# Antibody Fv substitutions against a DUF4258 domain-containing protein

The target was a DUF4258 domain-containing protein from Bacteroidota.

Target sequence (residues cited without a prefix): MNFEFSKHAIDQIEHRFISKEMVLSVVLHPDSIVDQDETTRIYSKLVDEDSKFYLYRVFVNYLKDPLVIITAYRTSKIKRYGY

Starting Fv (heavy chain H: and light chain L:, each numbered sequentially): VH: QVQLVQSGAEVKKPGSSVKVSCKASGGTLYYPPTSWVRQAPGQGLEWMGWIDLLHGLTNYAQKFQGRVIITADESSNTAYMELNSLKSEDTAVYYCAKEASRRKSPNTIIYLHGLGIWGQGTMVTVSS VL: DIVLTQTPLSLPVSLGDQASISCRSSQSLSSSSGYSEFHWYLQKPGQSPKLLIYKVSNRASGVPDRFSGSGSGTDFTLKISRVEAEDLGVYFCSQLSLLAPITFGAGTKLELK

This is the structural model for those sequences.
């Protein structure tokens, strides 16, 4: 089973300098999964990049087959999400 | 608190197959992935593969590709590892293992990294 | 596959000694290959392995603070500040990398002199 990236997701991760490999790492080895609504799950992973922690958040439409990555971003505002 | 209970020891002849079961209780088999790890007598740990039911994925170590089949039955909450064309060097204890998880809220599951949950092991002896 | 090389393979100690176990990865675990996880396990005789240290330096539940892990890139170390009898057994390092198979080191047997 593979994930597909939406066109929007591809554009966003490219502009944010987030690799597809990082997005797959978050989805396959998350620190947490949140059921946001009836169609969307949020996969989160805390990542140490050059001695600074970022929280990666990947939004997945889980009603699609294959699963569709809707968007992804990272944030240094880790405490905002209970980290 | 998830527990993994494996099927009993088996004695097999070379060229045959073995299928080891791993039943999860107190939690779901669905996710995190269930790994299979073996240990020959006096030897180290060797990862064989995993099954990820949430994402519909299986992954096998190259050494076992073509001989190992990892499956699961969601209704019985049980994973299986089948190893075909057995040889004497396949004599080992076979473990199932998975990461632990904890429900933080009705909507949120967090994962405790590393293989924190292990079955008791299943001894498989391959001899004439 | 990523190869993990443990040294030493056998570590004889007296109770109360400091102990140090090294694990070297054939590839960097924090480089372009991605976002890898590195763990330590302890296996006592007749038992299943038990997770000891996860993600390099985090002690698993119930693991005493005399155990510490460190390292980055290709070089990782497990230290025991004061060895107790319950610490004897075989220690394995392990890695999980993106889409690559999980691999283990060959093990280090911590045993009495």
């Amino acid at each position: 089973m593979n994930f597909e990236f939406s066109k929007h997701a591809i554009d966003q991760i490219e502009h944010r300098f987030i690799s597809k490999e990082m997005v797959l790492s978050v989805v396959l080895h998350p620190d947490s999964i949140v059921d946001q609504d009836e169609t969307t799950r949020i996969y989160s992973k805390l990542v140490d990049e050059d001695s600074k922690f970022y929280l990666y958040r990947v939004f997945v439409n889980y009603l699609k087959d294959p699963l569709v990555i809707i968007t992804a971003y990272r944030t240094s505002k880790i405490k905002r999400y209970g980290y | 608190q998830v527990q993994l209970v494996q099927s009993g020891a088996e004695v097999k002849k070379p060229g045959s197959s073995v299928k080891v079961s791993c039943k999860a209780s107190g939690g779901t088999l669905y996710y995190p992935p269930t790994s299979w790890v073996r240990q020959a007598p006096g030897q180290g740990l060797e990862w064989m593969g995993w099954i990820d039911l949430l994402h519909g994925l299986t992954n096998y170590a190259q050494k076992f590709q073509g001989r190992v089949i990892i499956t699961a039955d969601e209704s019985s909450n049980t994973a299986y590892m089948e190893l075909n064309s057995l040889k004497s060097e396949d004599t080992a204890v076979y473990y199932c293992a998975k990461e632990a998880s904890r429900r933080k809220s009705p909507n949120t599951i967090i994962y405790l990294h590393g293989l924190g949950i292990w079955g008791q092991g299943t001894m498989v002896t391959v001899s004439s | 596959d990523i190869v993990l090389t443990q040294t030493p393979l056998s570590l004889p100690v007296s109770l109360g000694d400091q102990a140090s176990i090294s694990c070297r990865s054939s590839q960097s675990l924090s480089s372009s290959s991605g976002y890898s996880e590195f763990h330590w396990y302890l296996q006592k005789p007749g038992q299943s392995p038990k997770l000891l240290i996860y993600k390099v330096s985090n002690r698993a539940s119930g693991v005493p603070d005399r155990f510490s892990g460190s390292g980055s890139g290709t070089d990782f170390t497990l230290k025991i500040s004061r060895v107790e009898a319950e610490d004897l057994g075989v220690y394995f390092c392990s890695q999980l990398s993106l889409l690559a198979p999980i691999t283990f080191g060959a093990g280090t047997k911590l045993e009495l002199k």

All structures and outcomes below were computational predictions about the binding interface, and none was measured.

## Variant 1: H:K104L and L:L99T

H:K104, in CDR-H3, only grazed Y81 and G82, while L:L99, in CDR-L3, rested against L28. With H:K104L and L:L99T in place, the Fv was predicted to bind about as well as the starting design, which remained the running best.

H:L104 settled against G82 and Y83, and H:I110 also reached Y83. However, L:T99 let go of L28, H:Y31 left P30, and H:I109 lost its backbone hydrogen bond with I33. Gains and losses may have cancelled.

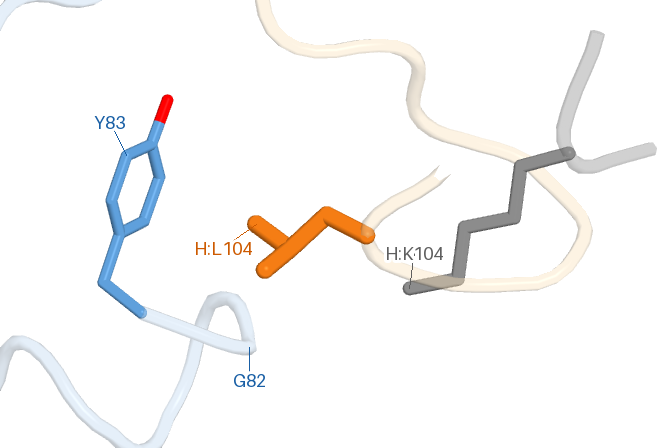
H:K104L near G82 and Y83, with the old binder laid onto the new pose, the old side chain gray, the new one orange and target residues blue. In every panel, a dashed line is a polar contact in that particular model; the text goes by what most predictions agree on, which may be fewer bonds.

## Variant 2: H:D52S and L:L98I

H:D52, in CDR-H2, had no stable target contact, and L:L98, in CDR-L3, lay against the helix residues E21 and S25. Once H:D52S and L:L98I were introduced, the Fv became a weaker predicted binder, and the pair was dropped.

No reliable pose emerged. Isoleucine branches closer to the backbone and may have fitted the helix poorly, or the aspartate may have supported its own loop.

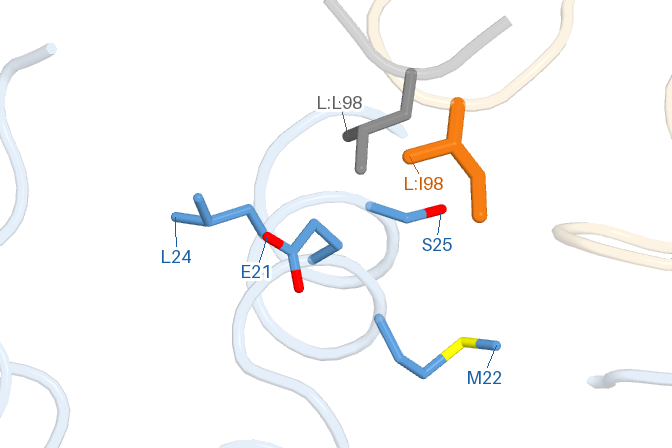
L:L98I with target residues E21, M22, L24 and S25.

## Variant 3: H:H55F and H:T108Y

H:H55, in CDR-H2, touched F3 and hydrogen-bonded to Y43, while H:T108, in CDR-H3, sat against V34. In the presence of H:H55F and H:T108Y, modelled binding appeared greatly diminished.

The Fv could not be placed with confidence. Phenylalanine cannot reproduce the histidine's hydrogen bond, and tyrosine may have crowded the stretch where CDR-H3 paired with a target strand.

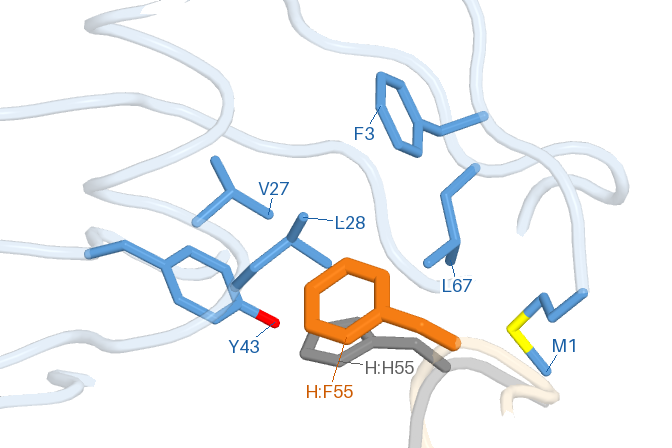
H:H55F among target residues F3, V27, Y43 and L67.

## Variant 4: H:L54R and L:Y35P

H:L54, in CDR-H2, brushed I33, R41 and Y43, and L:Y35, in CDR-L1, leaned on M22 and S25. Carrying H:L54R and L:Y35P, the Fv was predicted to bind far more loosely than the running best.

Its binding geometry was unresolved. Arginine would bring positive charge toward R41, while proline would remove the aromatic ring and constrain the loop, so either could have been responsible.

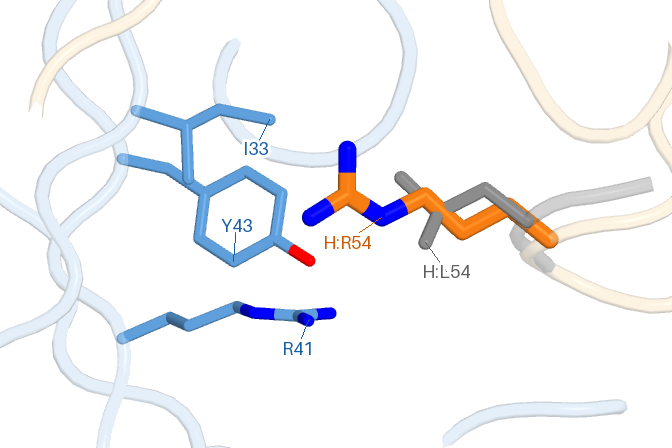
H:L54R beside target residues I33, R41 and Y43.

## Variant 5: H:A100P and H:K104L

Both sites lay in CDR-H3, where H:A100 made no lasting target contact and H:K104 skimmed Y81 and G82. With the running best as the baseline, H:A100P and H:K104L raised predicted affinity substantially, and this variant became the running best.

Neither new residue held on to the target, although L:Y35 gained a hydrogen bond to the M22 backbone. The contacts explained little of so large a gain. Proline may have stiffened CDR-H3 in a useful shape, but it was never tested alone, and L:L99T could have masked a benefit of H:K104L in variant 1.

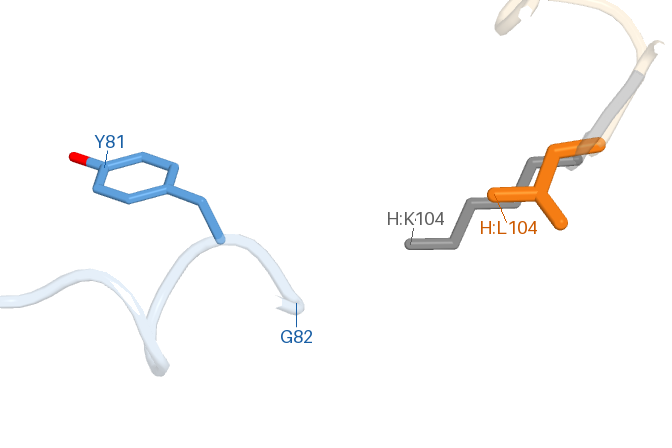
H:K104L with target residues Y81 and G82.

## Variant 6: H:H55G and L:Y35V

In the new running best, H:H55 contacted F3, V27 and Y43, with a hydrogen bond to Y43. L:Y35 covered E21, M22 and S25 and hydrogen-bonded to S19 and the M22 backbone. With H:H55G and L:Y35V in place, the Fv was expected to bind much worse.

There was no dependable pose to inspect. Removing rings from separate patches probably cost both packing and hydrogen bonding.

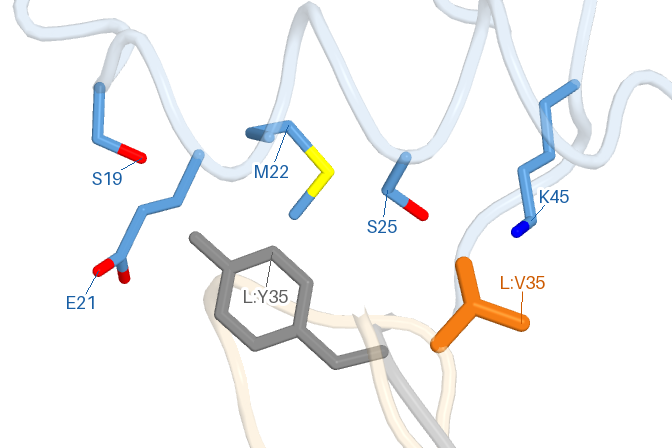
L:Y35V laid onto the earlier design's pose, near S19, E21, M22 and S25.

## Variant 7: H:H55I and H:G56Y

H:H55 occupied the patch formed by F3, V27 and Y43, while its neighbor H:G56 just reached M1. Once H:H55I and H:G56Y were introduced, the Fv became a weaker binder in the model.

H:I55 touched F3 and L67 but offered Y43 no hydrogen bond, and H:Y56 only grazed N2. H:L57 lost M1, H:Y111 lost S32, and H:Y31 lost its bond to the L28 backbone. New CDR-H3 packing against I33 and D31 apparently did not offset the disturbance around CDR-H2.

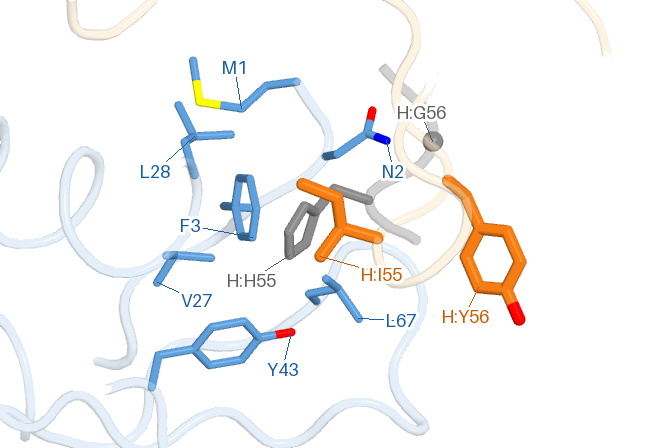
H:H55I and H:G56Y with target residues M1, N2, F3, Y43 and L67.

## Variant 8: H:L54F and H:I110F

H:L54 lay at the fringe of I33, R41 and Y43, and H:I110, in CDR-H3, lightly touched D31 and S32. In the presence of H:L54F and H:I110F, predicted binding appeared diminished.

H:F54 pressed against I33 and R41, H:F110 met D31, and CDR-L1 gained contacts with S19 and K45. Yet H:Y31, H:L57 and H:Y111 lost the same contacts as in variant 7. The larger rings may have won local packing by shifting the rest of the interface.

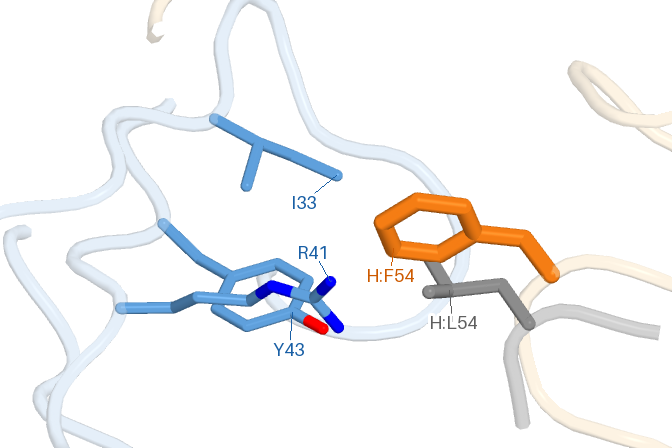
H:L54F beside target residues I33, R41 and Y43.

## Variant 9: H:T108D and L:Y35F

H:T108 rested on V34, and L:Y35 lay along the target helix, hydrogen-bonded to S19 and the M22 backbone. With H:T108D and L:Y35F, the Fv was computed to bind far more loosely.

H:D108 still touched V34, but H:N107 lost a hydrogen bond to the D35 backbone. L:F35 kept E21 and S25 while losing M22 and the hydrogen bonds. Added negative charge beside an acidic strand, a smaller and wholly nonpolar ring at the helix, or both could explain the drop.

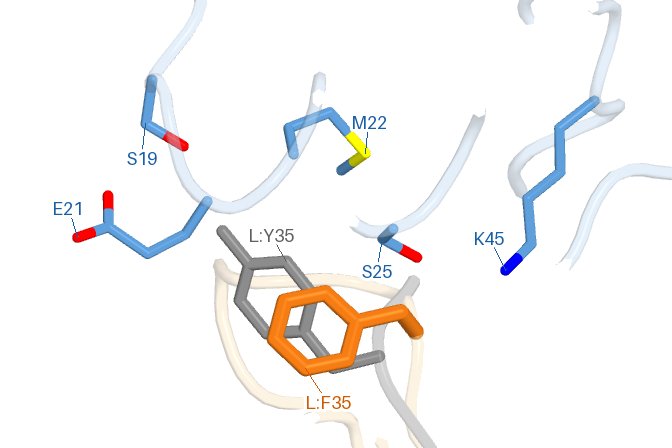
L:Y35F with target residues S19, E21, M22 and S25.

## Variant 10: H:L54E and L:G34S

H:L54 made only glancing contact with I33, R41 and Y43, whereas the backbone of L:G34, in CDR-L1, hydrogen-bonded to S25 and K45. Relative to the running best, H:L54E and L:G34S lowered predicted affinity.

H:E54 formed a salt bridge with R41 and a hydrogen bond to Y43. Among other shifts, however, L:S34 disengaged, L:Y35 lost its bond to M22, and L:E37 came close to the like-charged D31. The loop may have needed glycine's flexibility more than the interface needed a salt bridge.

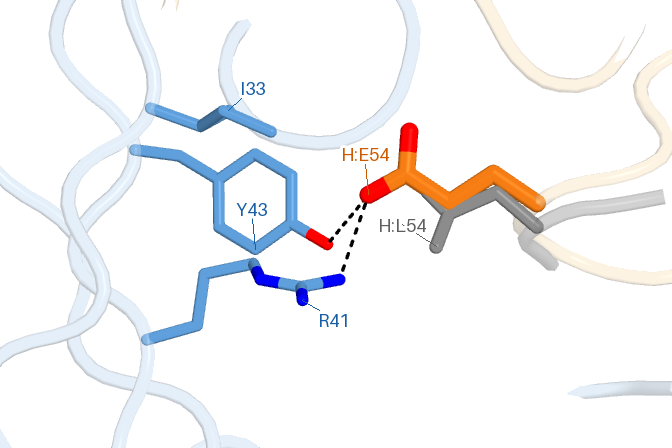
H:L54E beside target residues I33, R41 and Y43.

## Variant 11: H:Y111H and H:L115F

In CDR-H3, H:Y111 lay across P30, S32 and I33 and paired its backbone with that of D31, while H:L115 had no persistent target contact. With H:Y111H and H:L115F in place, the Fv was predicted to bind better and became the running best.

H:H111 kept the backbone bond and nestled against H29, P30 and D31. L:E37 and L:L98 also gained H29, and H:Y31 traded its L28 hydrogen bond for contact with I33, while L:L98 left L24 and S25. The smaller ring may have let both chains close around H29, although H:F115, still without steady contact, could have helped indirectly.

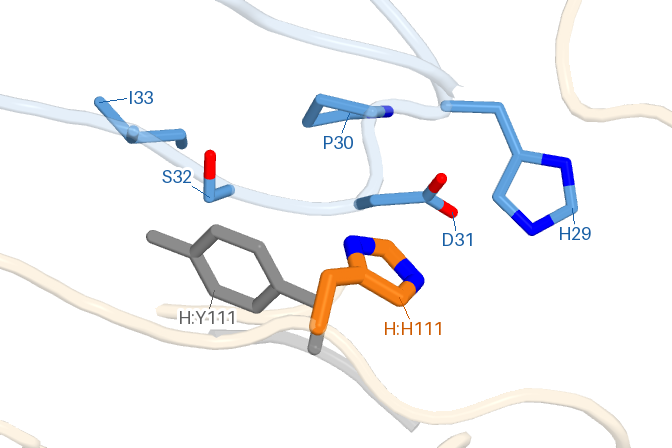
H:Y111H along target residues H29, P30, D31, S32 and I33.

## Variant 12: H:W50L and H:T108Y

H:W50, in CDR-H2, had no consistent target contact in this running best, and H:T108 still sat against V34. Once H:W50L and H:T108Y were introduced, the Fv became a far weaker predicted binder.

No trustworthy pose was obtained. The echo of variant 3 suggested that tyrosine was too bulky here, but losing the tryptophan could also have unsettled the Fv's own structure.

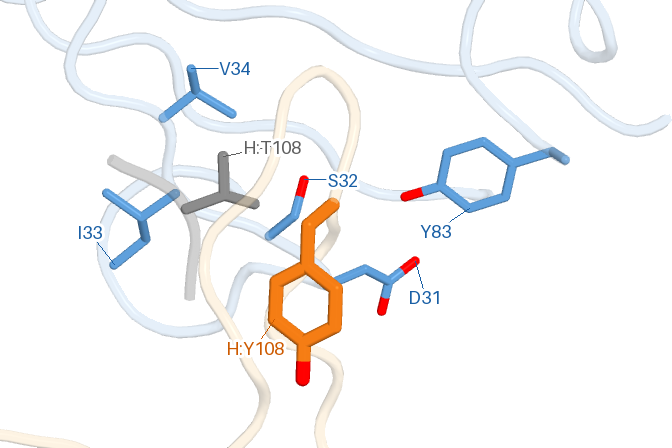
H:T108Y laid onto the earlier design's pose, near S32, I33, V34 and Y83.

## Variant 13: H:L57E and H:I109P

H:L57, in CDR-H2, contacted M1 and F3, and H:I109, in CDR-H3, shared a backbone hydrogen bond with I33. In the presence of H:L57E and H:I109P, computed binding appeared sharply diminished.

The arrangement of the complex was uncertain. Proline lacks an amide hydrogen and could have broken the strand pairing, while glutamate would put a charge against hydrophobic side chains.

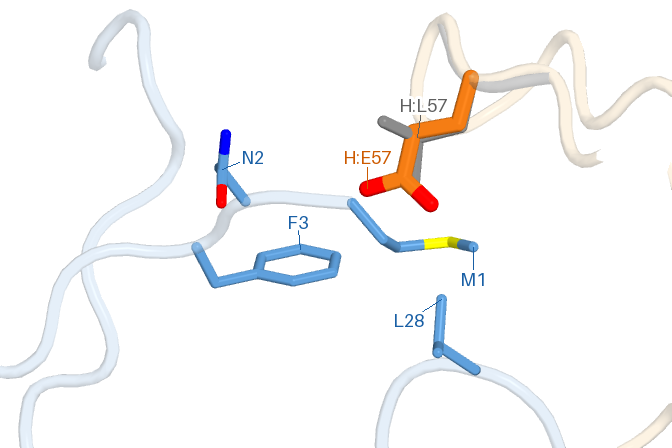
H:L57E laid onto the earlier design's pose, near M1, N2, F3 and L28.

## Variant 14: H:L54D and H:H55M

H:L54 skimmed I33 and R41, while H:H55 touched F3 and Y43 and hydrogen-bonded to the latter. Carrying H:L54D and H:H55M, the Fv was expected to bind more loosely.

H:D54 made a salt bridge with R41, and H:M55 fitted against F3, V27 and Y43 without the hydrogen bond. Losing that bond may have outweighed the new charge pair, or stripping water from the aspartate may itself have been costly.

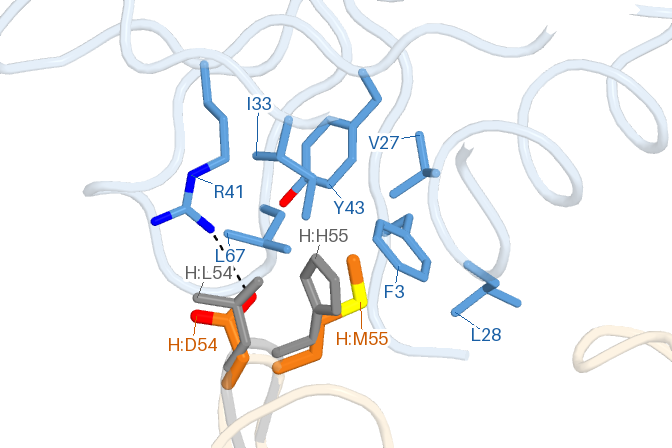
H:L54D and H:H55M with target residues F3, V27, R41 and Y43.

## Variant 15: L:Y35W and L:L98M

By this point L:Y35 hydrogen-bonded to E21 and leaned on S25, and L:L98 lay against L28 and H29. With the running best as the baseline, L:Y35W and L:L98M left predicted affinity about level, and they were not carried forward.

L:W35 rested against E21 without a hydrogen bond, L:M98 kept the leucine's partners, and L:L99 gained S25. A large aromatic ring and a flexible hydrophobic chain seemed to be adequate stand-ins.

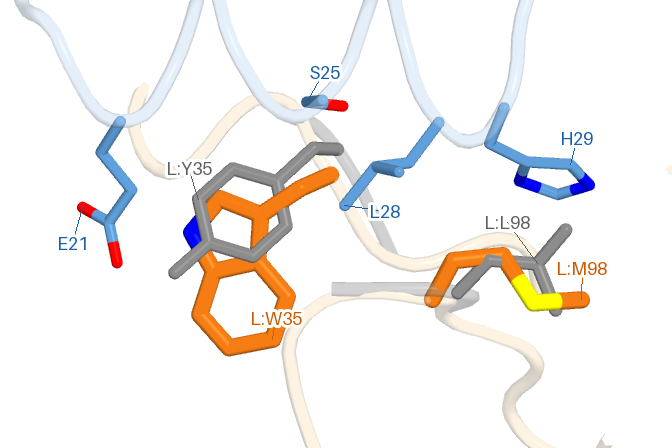
L:Y35W and L:L98M with target residues E21, S25, L28 and H29.

## Variant 16: L:K55W and L:S97N

L:K55, in CDR-L2, just reached target L46, and L:S97, in CDR-L3, brushed H29. With L:K55W and L:S97N in place, the Fv was predicted to bind worse.

Both stayed peripheral, with L:W55 near D31 and L46 and L:N97 near S25 and H29, while H:L57 gained N2. These contacts did not explain the decline. The lysine had paired with D31 in the starting design, so its charge may still have helped at a distance.

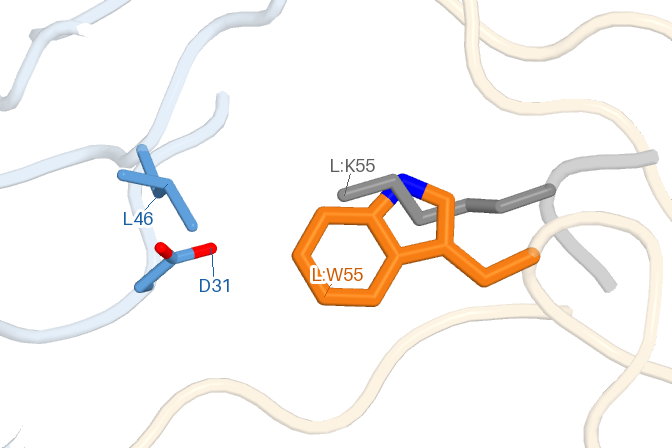
L:K55W with target residues D31 and L46.

## Variant 17: H:H111L and L:L99I

H:H111 contacted H29, P30 and D31, with a backbone bond to D31, and L:L99 sat against E21, L24 and L28. Once H:H111L and L:L99I were introduced, the Fv became a much weaker binder in the prediction.

The model settled on no convincing pose. Leucine may have been a poor replacement for a flat, polar ring, or isoleucine's branching may have spoiled the fit to the helix.

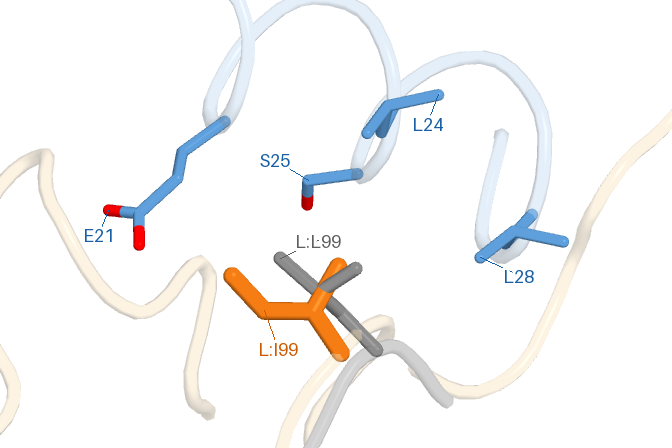
L:L99I laid onto the earlier design's pose, near E21, L24, S25 and L28.

## The design with H:A100P, H:K104L, H:Y111H and H:L115F

Variant 11, which included the substitutions of variant 5, was the best overall. It was predicted to bind far better than the starting Fv, and its interface was modelled with confidence.

Final Fv: VH: QVQLVQSGAEVKKPGSSVKVSCKASGGTLYYPPTSWVRQAPGQGLEWMGWIDLLHGLTNYAQKFQGRVIITADESSNTAYMELNSLKSEDTAVYYCAKEPSRRLSPNTIIHLHGFGIWGQGTMVTVSS VL: DIVLTQTPLSLPVSLGDQASISCRSSQSLSSSSGYSEFHWYLQKPGQSPKLLIYKVSNRASGVPDRFSGSGSGTDFTLKISRVEAEDLGVYFCSQLSLLAPITFGAGTKLELK

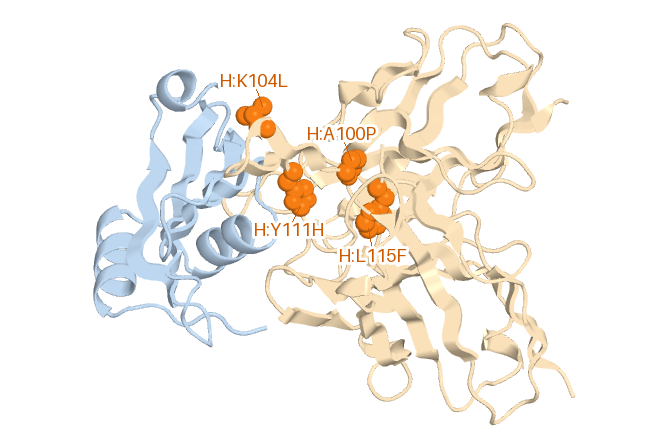
The whole final complex, with the target pale blue, the binder pale orange and side chains that differ from the start shown as orange spheres.

## What the predictions favored

The favored interface centered on CDR-H3 running along a target strand, with the backbones of H:N107, H:I109 and H:H111 bonded to D35, I33 and D31. A small, uncharged H:T108 lay against V34, H:H113 hydrogen-bonded to D31, and H:E99 hydrogen-bonded to H29. The predicted gains came from paired substitutions in this loop, and of the new side chains only H:H111 steadily touched the target.

On one flank, the predictions favored histidine at H:55, which combined packing against F3 with a hydrogen bond to Y43, and a hydrophobic H:L57 over M1 and F3. Along the helix, they favored glycine at L:34, tyrosine or tryptophan at L:35, and leucine or methionine at L:98, with L:L99 covering L24 and L28.

They argued against proline in the paired strand, bulk or negative charge at H:108, and removing the rings at H:55, H:111 or L:35. Variants that enlarged or charged H:L54 also fared worse, even with a salt bridge to R41. Because substitutions always came in pairs, these preferences remained inferences, but extra contacts alone were no guarantee of tighter predicted binding.